The target is the addiction module toxin RelE from an unclassified Candidatus Peregrinibacteria, possibly a single domain of the full protein. Its site combines a strand near the N-terminus, an adjoining lysine-rich helical surface and a loop near the C-terminus. The binder is a 112-residue nanobody, numbered sequentially along the chain rather than by an antibody scheme. All structures and binding outcomes here are computed, not measured.

Target sequence: MKFKVLFAPEVQQKLGKIAKDFLSDIKKLKKIVACIENECENHEDLRKKAGIKKIVTSKNGYKLEFGKQHRALLTIEDDEIKIREVFYETKASDYSRILNTLFKQDVFYPKK

Starting nanobody: EVQLVESGGGLVQAGGSLRLSCVASGITGGRFLLAWYRQPPGNERDWVATIQRGRTNYADSVKGRFTVSRDNAKNTLYLQMNSLEPEDTATYYCWDYTYIIWGQGTLVTVSS

Predicted structure:
């Protein structure tokens, strides 16, 4: 199975801003995205090669880290890796609650 | 070396239209996510529009007035700006996630 990464609209708008002050972190994210799409064929590969970790308290939520303080929250739906949020983490976060808020709308495919 | 060059900015009266171009040179691979940002005088750079794998997204302030598109044969990203308002006055930048680079910007001034 070949995975495809999609960024939610809110994530799309944040990436350029993050790159202004945290270029090296965006470069790390780019490498992780390339790894997901070119080197990962199953969930074991996502965990081992791309560093994607399941959020224990979430039904379908996952986390990856890019840089010391940047986090991405995502869901995995068939072959699609849907990046739903990115942020600079300064405190412990309730990732499950954040993801549950984000699940309510399909923001990845435009409505007609 | 990949470079982005914006053009098409200028002075236009409110209600008018402009088309911005962002030409890329040195491209060696596919381009995943392309965006337009703008920096109003004395303000931070704000997101305007994104094209990701053929899917477009827009900031609420420009939705219905601006259209982002691309011409892969010419390695060019476009921003068609219609019904321009004085609040659209800004330097417009293109950004390429695949190469993690900015253009130099093109100034748009909308007079009332």
């Amino acid at each position: 199975m070949k995975f495809k990464v999609l960024f939610a609209p809110e994530v799309q708008q944040k990436l350029g801003k993050i790159a202004k002050d945290f270029l090296s972190d965006i470069k790390k994210l780019k490498k992780i995205v390339a790894c997901i799409e070119n080197e990962c064929e199953n969930h074991e590969d996502l965990r081992k090669k791309a560093g994607i970790k399941k959020i224990v308290t979430s039904k379908n939520g996952y986390k990856l880290e890019f840089g010391k303080q940047h986090r991405a929250l995502l869901t995995i739906e068939d072959d699609e890796i849907k990046i739903r949020e990115v942020f600079y983490e300064t405190k412990a976060s309730d990732y499950s609650r954040i993801l549950n808020t984000l699940f309510k709308q399909d923001v990845f495919y435009p409505k007609k | 070396e990949v470079q982005l060059v914006e053009s098409g900015g200028g002075l236009v009266q409110a209600g008018g239209s402009l088309r911005l171009s962002c030409v890329a040179s040195g491209i060696t691979g596919g381009r995943f996510l392309l965006a337009w940002y703008r920096q109003p005088p004395g303000n931070e750079r704000d997101w305007v529009a994104t094209i990701q794998r053929g899917r477009t997204n827009y900031a609420d302030s420009v939705k219905g007035r601006f259209t982002v598109s691309r011409d892969n044969a010419k390695n060019t990203l476009y921003l068609q700006m219609n019904s321009l308002e004085p609040e659209d006055t800004a330097t417009y930048y293109c950004w390429d996630y695949t190469y993690i680079i900015w253009g130099q910007g093109t100034l748009v001034t909308v007079s009332s």

In the starting model, the binder's CDR2 runs along the target strand at K4 to F7, and CDR1 also touches F7. CDR3 lies against the helical surface between target L15 and K30, while framework residues Y37, W47 and W102 cover the area around target Q13 and G16. Each candidate is compared with the parent sequence, the best design up to that point.

## Candidate 1

R55L, N57Q and I100A are predicted to weaken binding greatly. In the parent sequence, R55 rests on target Y109, N57 hydrogen-bonds to target Q12, and I100 fits among target L23, I26, K27 and K30. Alanine would leave much of that last patch uncovered. The candidate cannot be placed reliably, so its contacts are unknown and any explanation is an inference.

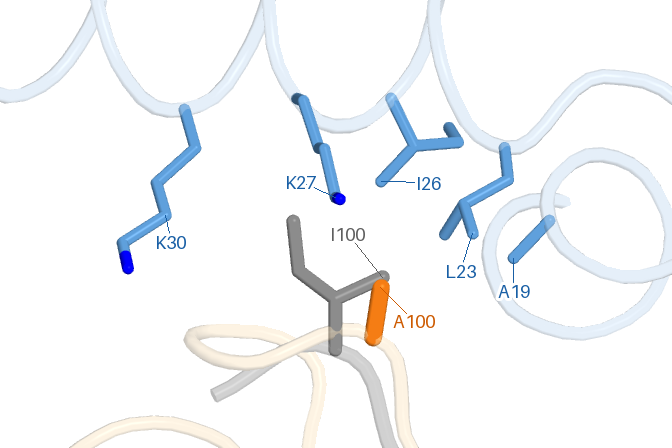
I100A overlaid on the parent pose near target L23, I26, K27 and K30, with the old side chain gray, the new one orange and target residues blue. These views use one predicted model apiece and draw its polar contacts as dashes; some don't hold up in repeat predictions, and the text doesn't count them.

## Candidate 2

T50L, Q52M and R53Y give a large predicted loss, again without a dependable pose. These CDR2 residues normally touch target Q12, hydrogen-bond to the strand backbone at F7 and V5, and form a salt bridge with target E37. Methionine cannot donate glutamine's hydrogen bond, and tyrosine lacks arginine's charge, so the strand may be held less well.

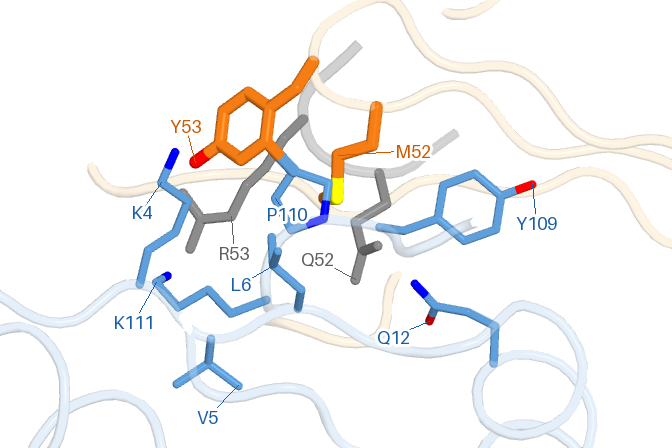
R53Y and Q52M near target K4, V5, L6 and Q12.

## Candidate 3

With L33S, T50S and W95Y, predicted affinity falls sharply. All three shrink side chains that cover the target: L33 on F7 and Q12, T50 on Q12, and W95 on L15, G16 and A19. The new arrangement is unresolved, but lost packing is a plausible cause.

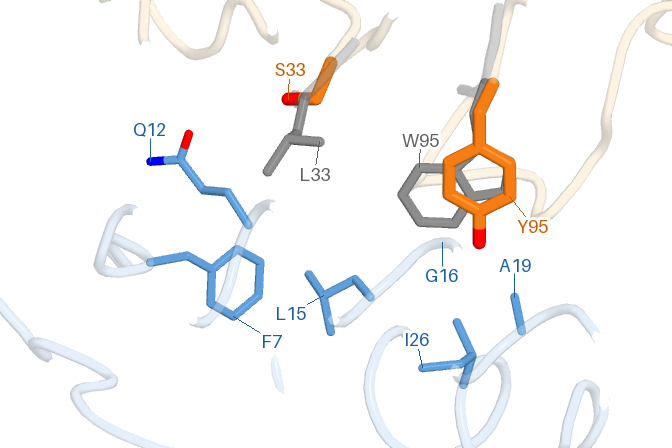
W95Y and L33S overlaid on the parent pose near target F7, Q12, L15 and G16.

## Candidate 4

R53Q, W95F and I100Q come out far behind in the prediction. Glutamine at 53 cannot keep the salt bridge to target E37, and at 100 it brings a polar amide to target L23 and I26. Phenylalanine offers less surface than tryptophan. With no trustworthy pose, these possible costs cannot be separated.

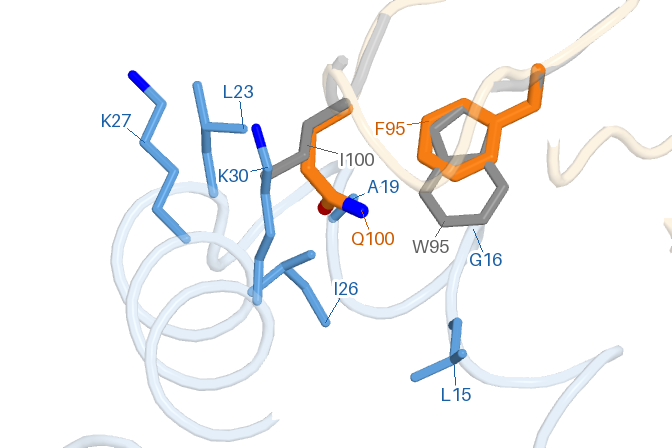
I100Q and W95F overlaid on the parent pose near target L15, A19, L23 and I26.

## Candidate 5

F32L, T50F and I100V underperform heavily in silico, and their placement is uncertain. Leucine removes the ring that meets target F7, and valine shortens the reach toward target I26. Phenylalanine at 50 may be too bulky for the space that threonine occupies beside target Q12.

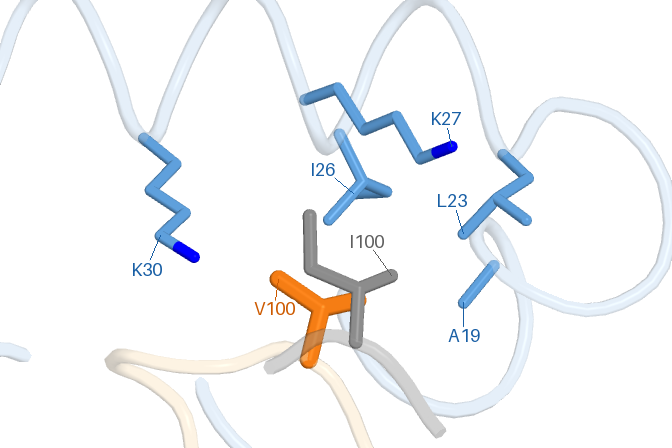
I100V near target L23, I26, K27 and K30.

## Candidate 6

Y97A, Y99V and I100F bring a large predicted loss and no credible complex. Y99 only grazes target K30, whereas Y97 lies against target F7, L15 and K30. Removing that ring is an obvious suspect, although the larger residue at 100 could also disturb CDR3.

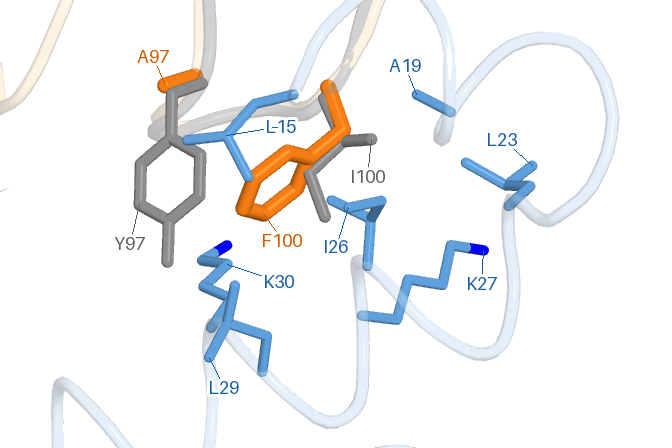
I100F and Y97A overlaid on the parent pose near target L15, I26, L29 and K30.

## Candidate 7

F32L, Q52L and I100A are predicted to weaken binding severely. The parent's Q52 lies across target L6, F7 and Q12 and hydrogen-bonds to the F7 backbone. Leucine cannot make that bond, and the other replacements reduce hydrophobic surface. The model does not settle on a binding mode that could test this reading.

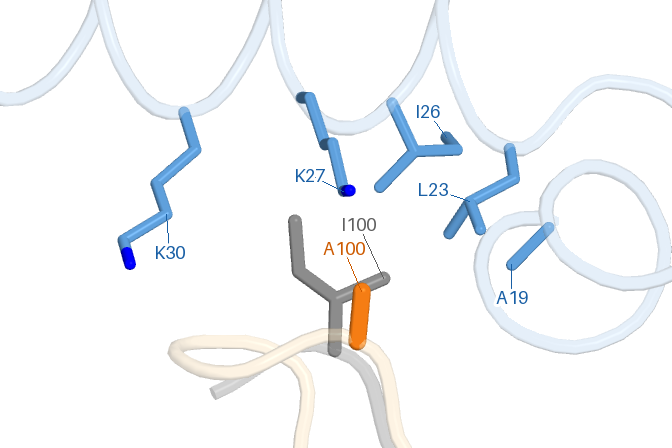
I100A overlaid on the parent pose near target L23, I26, K27 and K30.

## Candidate 8

Predicted affinity falls steeply with F32L, R53P and W95Q. Proline cannot reproduce R53's links to target V5 and E37, and it may bend CDR2. Glutamine replaces the broad ring over target G16 and A19 with a flexible polar chain. No reliable pose shows which matters more.

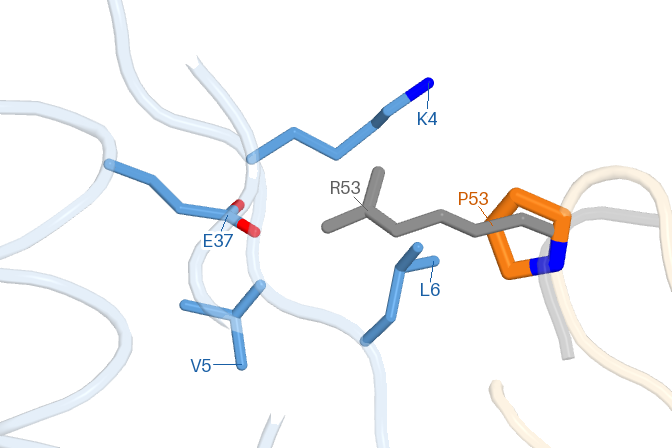
R53P overlaid on the parent pose near target K4, V5, L6 and E37.

## Candidate 9

F32L, R55I and I100A come out far behind in the prediction, with the interface undefined. Isoleucine removes the positive charge that R55 holds close to target K4, which in principle should help. Any such benefit appears outweighed, perhaps by the smaller side chains facing target F7 and I26.

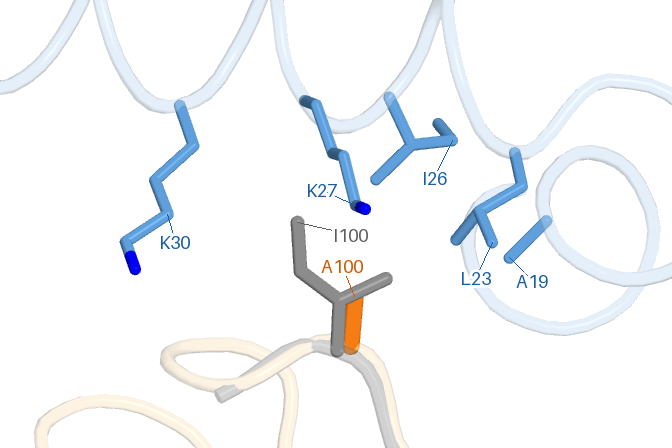
I100A overlaid on the parent pose near target A19, L23, I26 and K30.

## Candidate 10

R55Y, W95Y and Y99E produce a large predicted loss. Tyrosine at 55 could conceivably stack on target Y109, and glutamate at 99 could approach target K30, but no dependable structure supports either idea. As in candidates 3, 4 and 8, the tryptophan over target G16 is gone.

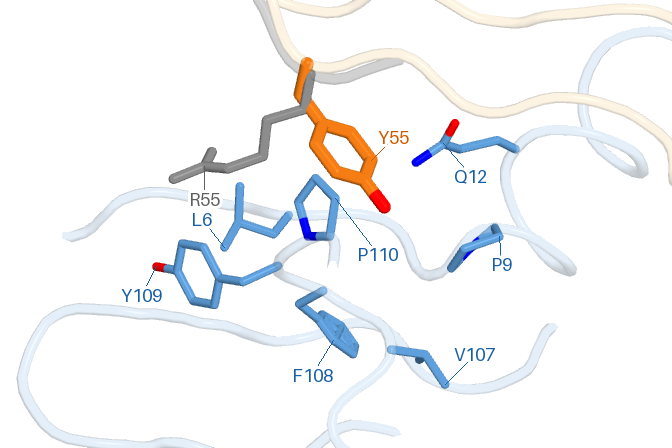
R55Y overlaid on the parent pose near target L6, F108, Y109 and P110.

## Candidate 11

F32Y, R55S and N57E underperform badly in silico and leave the pose in doubt. Tyrosine adds a hydroxyl near target F7, and serine has little surface to offer target Y109. Glutamate puts a longer, charged chain where N57 fits against target P9 and Q12. Any of these could contribute.

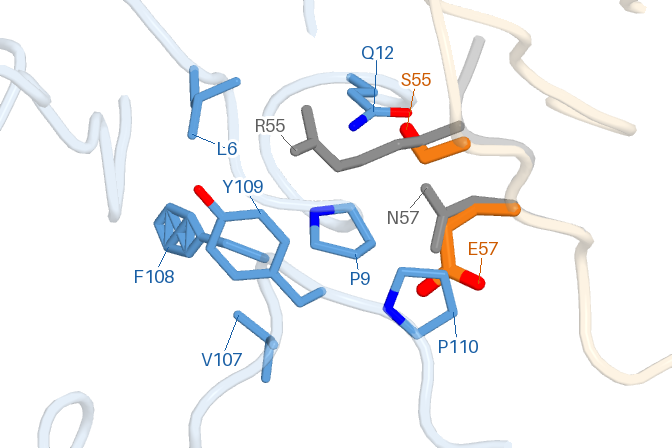
N57E and R55S overlaid on the parent pose near target P9, Q12 and Y109.

## Candidate 12

F32H, R53T and I100L are predicted to weaken binding by a wide margin. Histidine is a more polar partner for target F7, threonine is short and uncharged for reaching target E37, and leucine changes the branching against target I26. The candidate has no convincing placement, so the cause stays open.

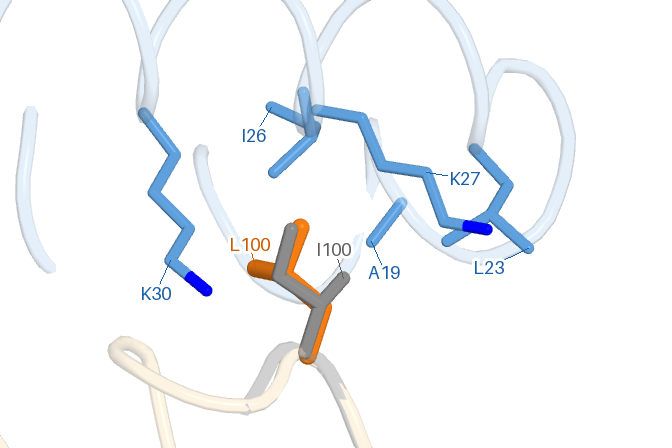
I100L overlaid on the parent pose near target L23, I26, K27 and K30.

## Candidate 13

R53Y, R55L and Y97F give a predicted gain, and this candidate becomes the parent sequence. F97 keeps tyrosine's contacts with target F7, L15 and K30 and adds I26, L29 and V33. Losing the hydroxyl probably lets the ring settle into this hydrophobic pocket. Y53 stays on target K4 and hydrogen-bonds to E37, giving up the salt bridge and the bond to V5. L55 still meets target Y109, without a like charge beside K4.

Elsewhere, binder F32 shifts to target E37, binder E44 forms a salt bridge with target K17, and N57 leans on target Q12. Binder L33 loses target Q12, Y37 loses its bond to Q13, and Q52 no longer rests on F7. R53Y and R55L also appear in candidates 2 and 1, so those losses cannot be blamed on them regardless of context.

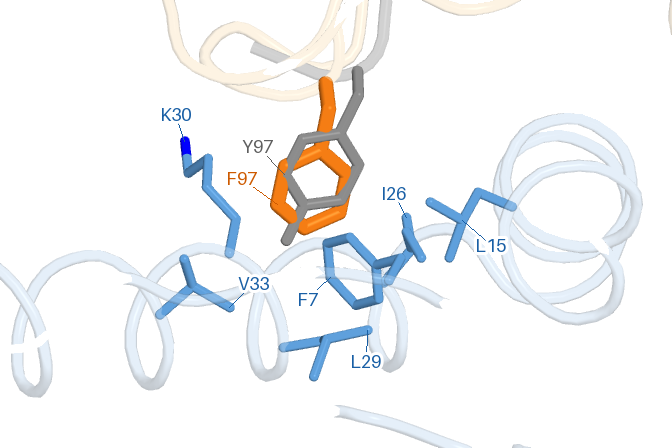
Y97F among target F7, L15, I26, L29, K30 and V33.

## Candidate 14

With Y53W, W95F and F97V, predicted affinity falls far below the new parent's, and the pose becomes unreliable. Valine is probably too small for the pocket between target F7 and V33. The other replacements remove the hydroxyl that can bond to target E37 and shrink the ring over target G16.

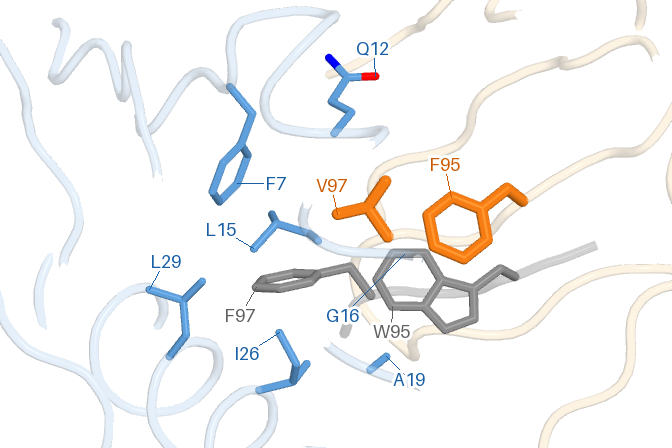
F97V and W95F near target F7, L15, G16, I26 and L29.

## Candidate 15

F32L, L33A and Q52A come out far behind in the prediction. The parent's F32 touches target E37, L33 covers target F7, and Q52 meets L6 and bonds to the F7 backbone. Two alanines would strip away much of this hold on the strand, though the resulting contacts cannot be determined.

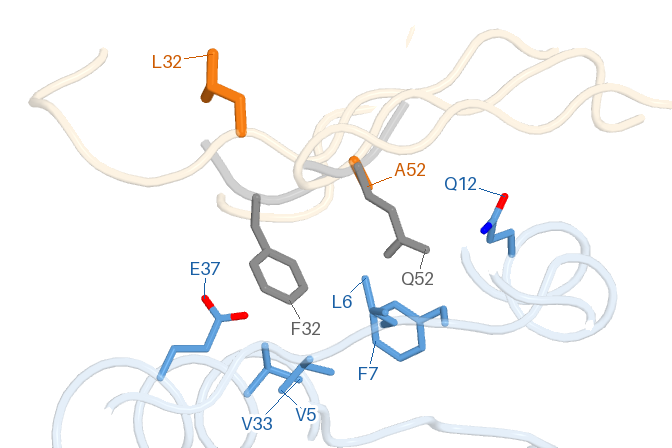
Q52A and F32L overlaid on the parent pose near target L6, F7 and E37.

## Candidate 16

F32R, L33I and I100F are a large predicted loss. Arginine might pair with target E37, but no well-defined complex emerges to show it. Isoleucine changes the shape presented to target F7, and phenylalanine may crowd I26 and K30, the target residues that I100 now touches.

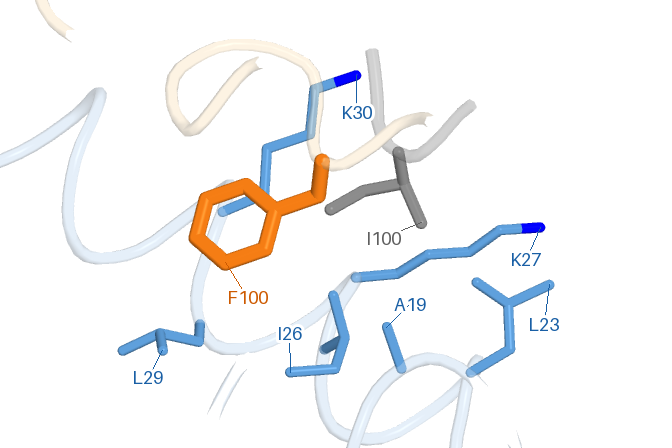
I100F near target I26, K27, L29 and K30.

## Candidate 17

Q52E, L55R and T98D underperform by a wide margin in silico. Here the contacts can be read. E52 stays by target L6 and F7 and gains a hydrogen bond to Q12, while binder N57 loses its bond and packing there. R55 leaves target Y109 and just brushes L6, and D98, like threonine, only skims target K30. Binder F32 loses target E37, and I100 regains K27.

Glutamate may be displacing N57 from Q12, and it normally cannot donate a hydrogen bond to a backbone carbonyl. Even so, the contacts do not fully explain a loss this large.

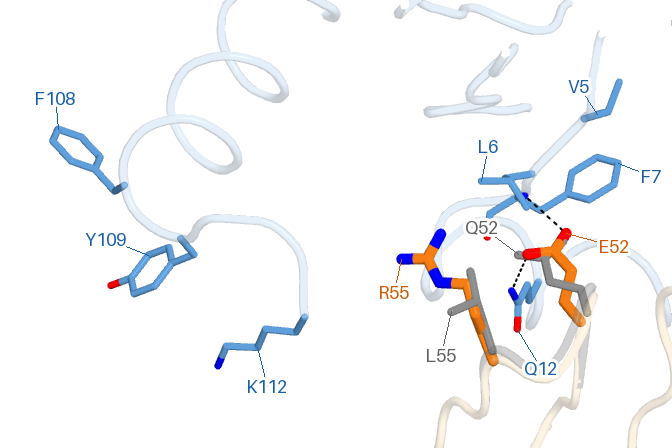
Q52E and L55R near target L6, F7, Q12 and Y109.

## Candidate 18

F32I, Y53R and L55R are predicted to strengthen binding, and all are carried forward. R53 recovers the salt bridge with target E37 and the hydrogen bond to the V5 backbone, a plausible source of the gain. I32 keeps the contact with E37. R55 rests on target Y109, which suggests that L55R alone does not explain candidate 17.

Binder L33 regains target Q12 and Y37 regains its bond to Q13. In exchange, N57 stops packing against target Q12, F97 leaves target L15, and binder R45 comes near the like charge of target K20.

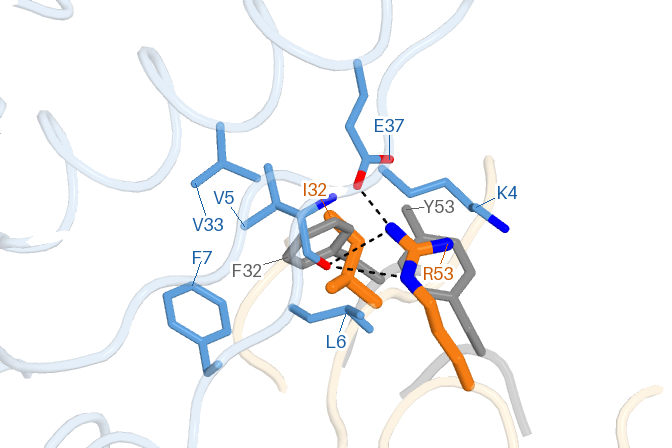
Y53R and F32I near target K4, V5, F7 and E37.

## What the target asks of a binder

Candidate 18 is the best design overall, far ahead of the start in the prediction and with a confidently modelled interface. Because both arginines are restored, it differs from the start only by F32I and Y97F, neither of which is tested alone.

Final nanobody: EVQLVESGGGLVQAGGSLRLSCVASGITGGRILLAWYRQPPGNERDWVATIQRGRTNYADSVKGRFTVSRDNAKNTLYLQMNSLEPEDTATYYCWDFTYIIWGQGTLVTVSS

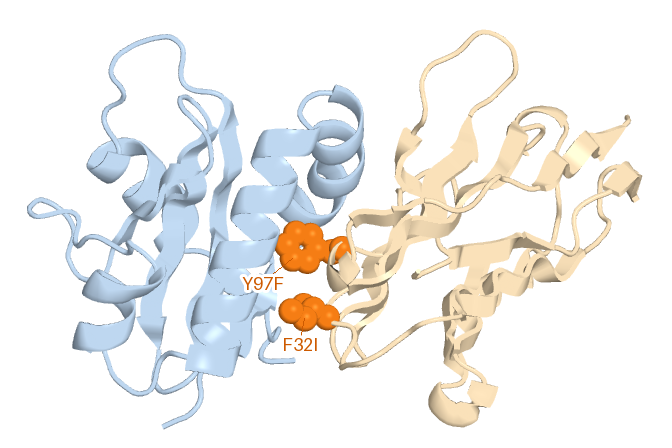
The final complex, with the target pale blue, the binder pale orange and side chains that differ from the start as orange spheres.

On the helical surface, the predictions favor well-fitted hydrophobic side chains in CDR3: phenylalanine at 97 for the pocket of target F7, I26, L29 and V33, tryptophan at 95 over target L15, G16 and A19, and isoleucine at 100 against target I26 and K30. Framework Y37, W47 and W102 support this face, and E44 pairs with target K17, but none of these is varied.

Along the strand, they favor polar residues that reach the backbone: Q52 for target F7, and R53 for target V5 and the charge of E37. Tyrosine at 53 is also tolerated. L33 covers target F7, and T50 and N57 meet target Q12. Position 55 accepts arginine or leucine against target Y109, and position 32 accepts isoleucine or phenylalanine beside E37.

The predictions argue against small residues at 97 and against added acidic residues at the positions tried, despite the target's many lysines. Every candidate that replaces L33, T50, Q52, N57, W95 or I100 also falls far behind. Since replacements always come in threes, these are reasons for caution rather than proof that each residue is essential.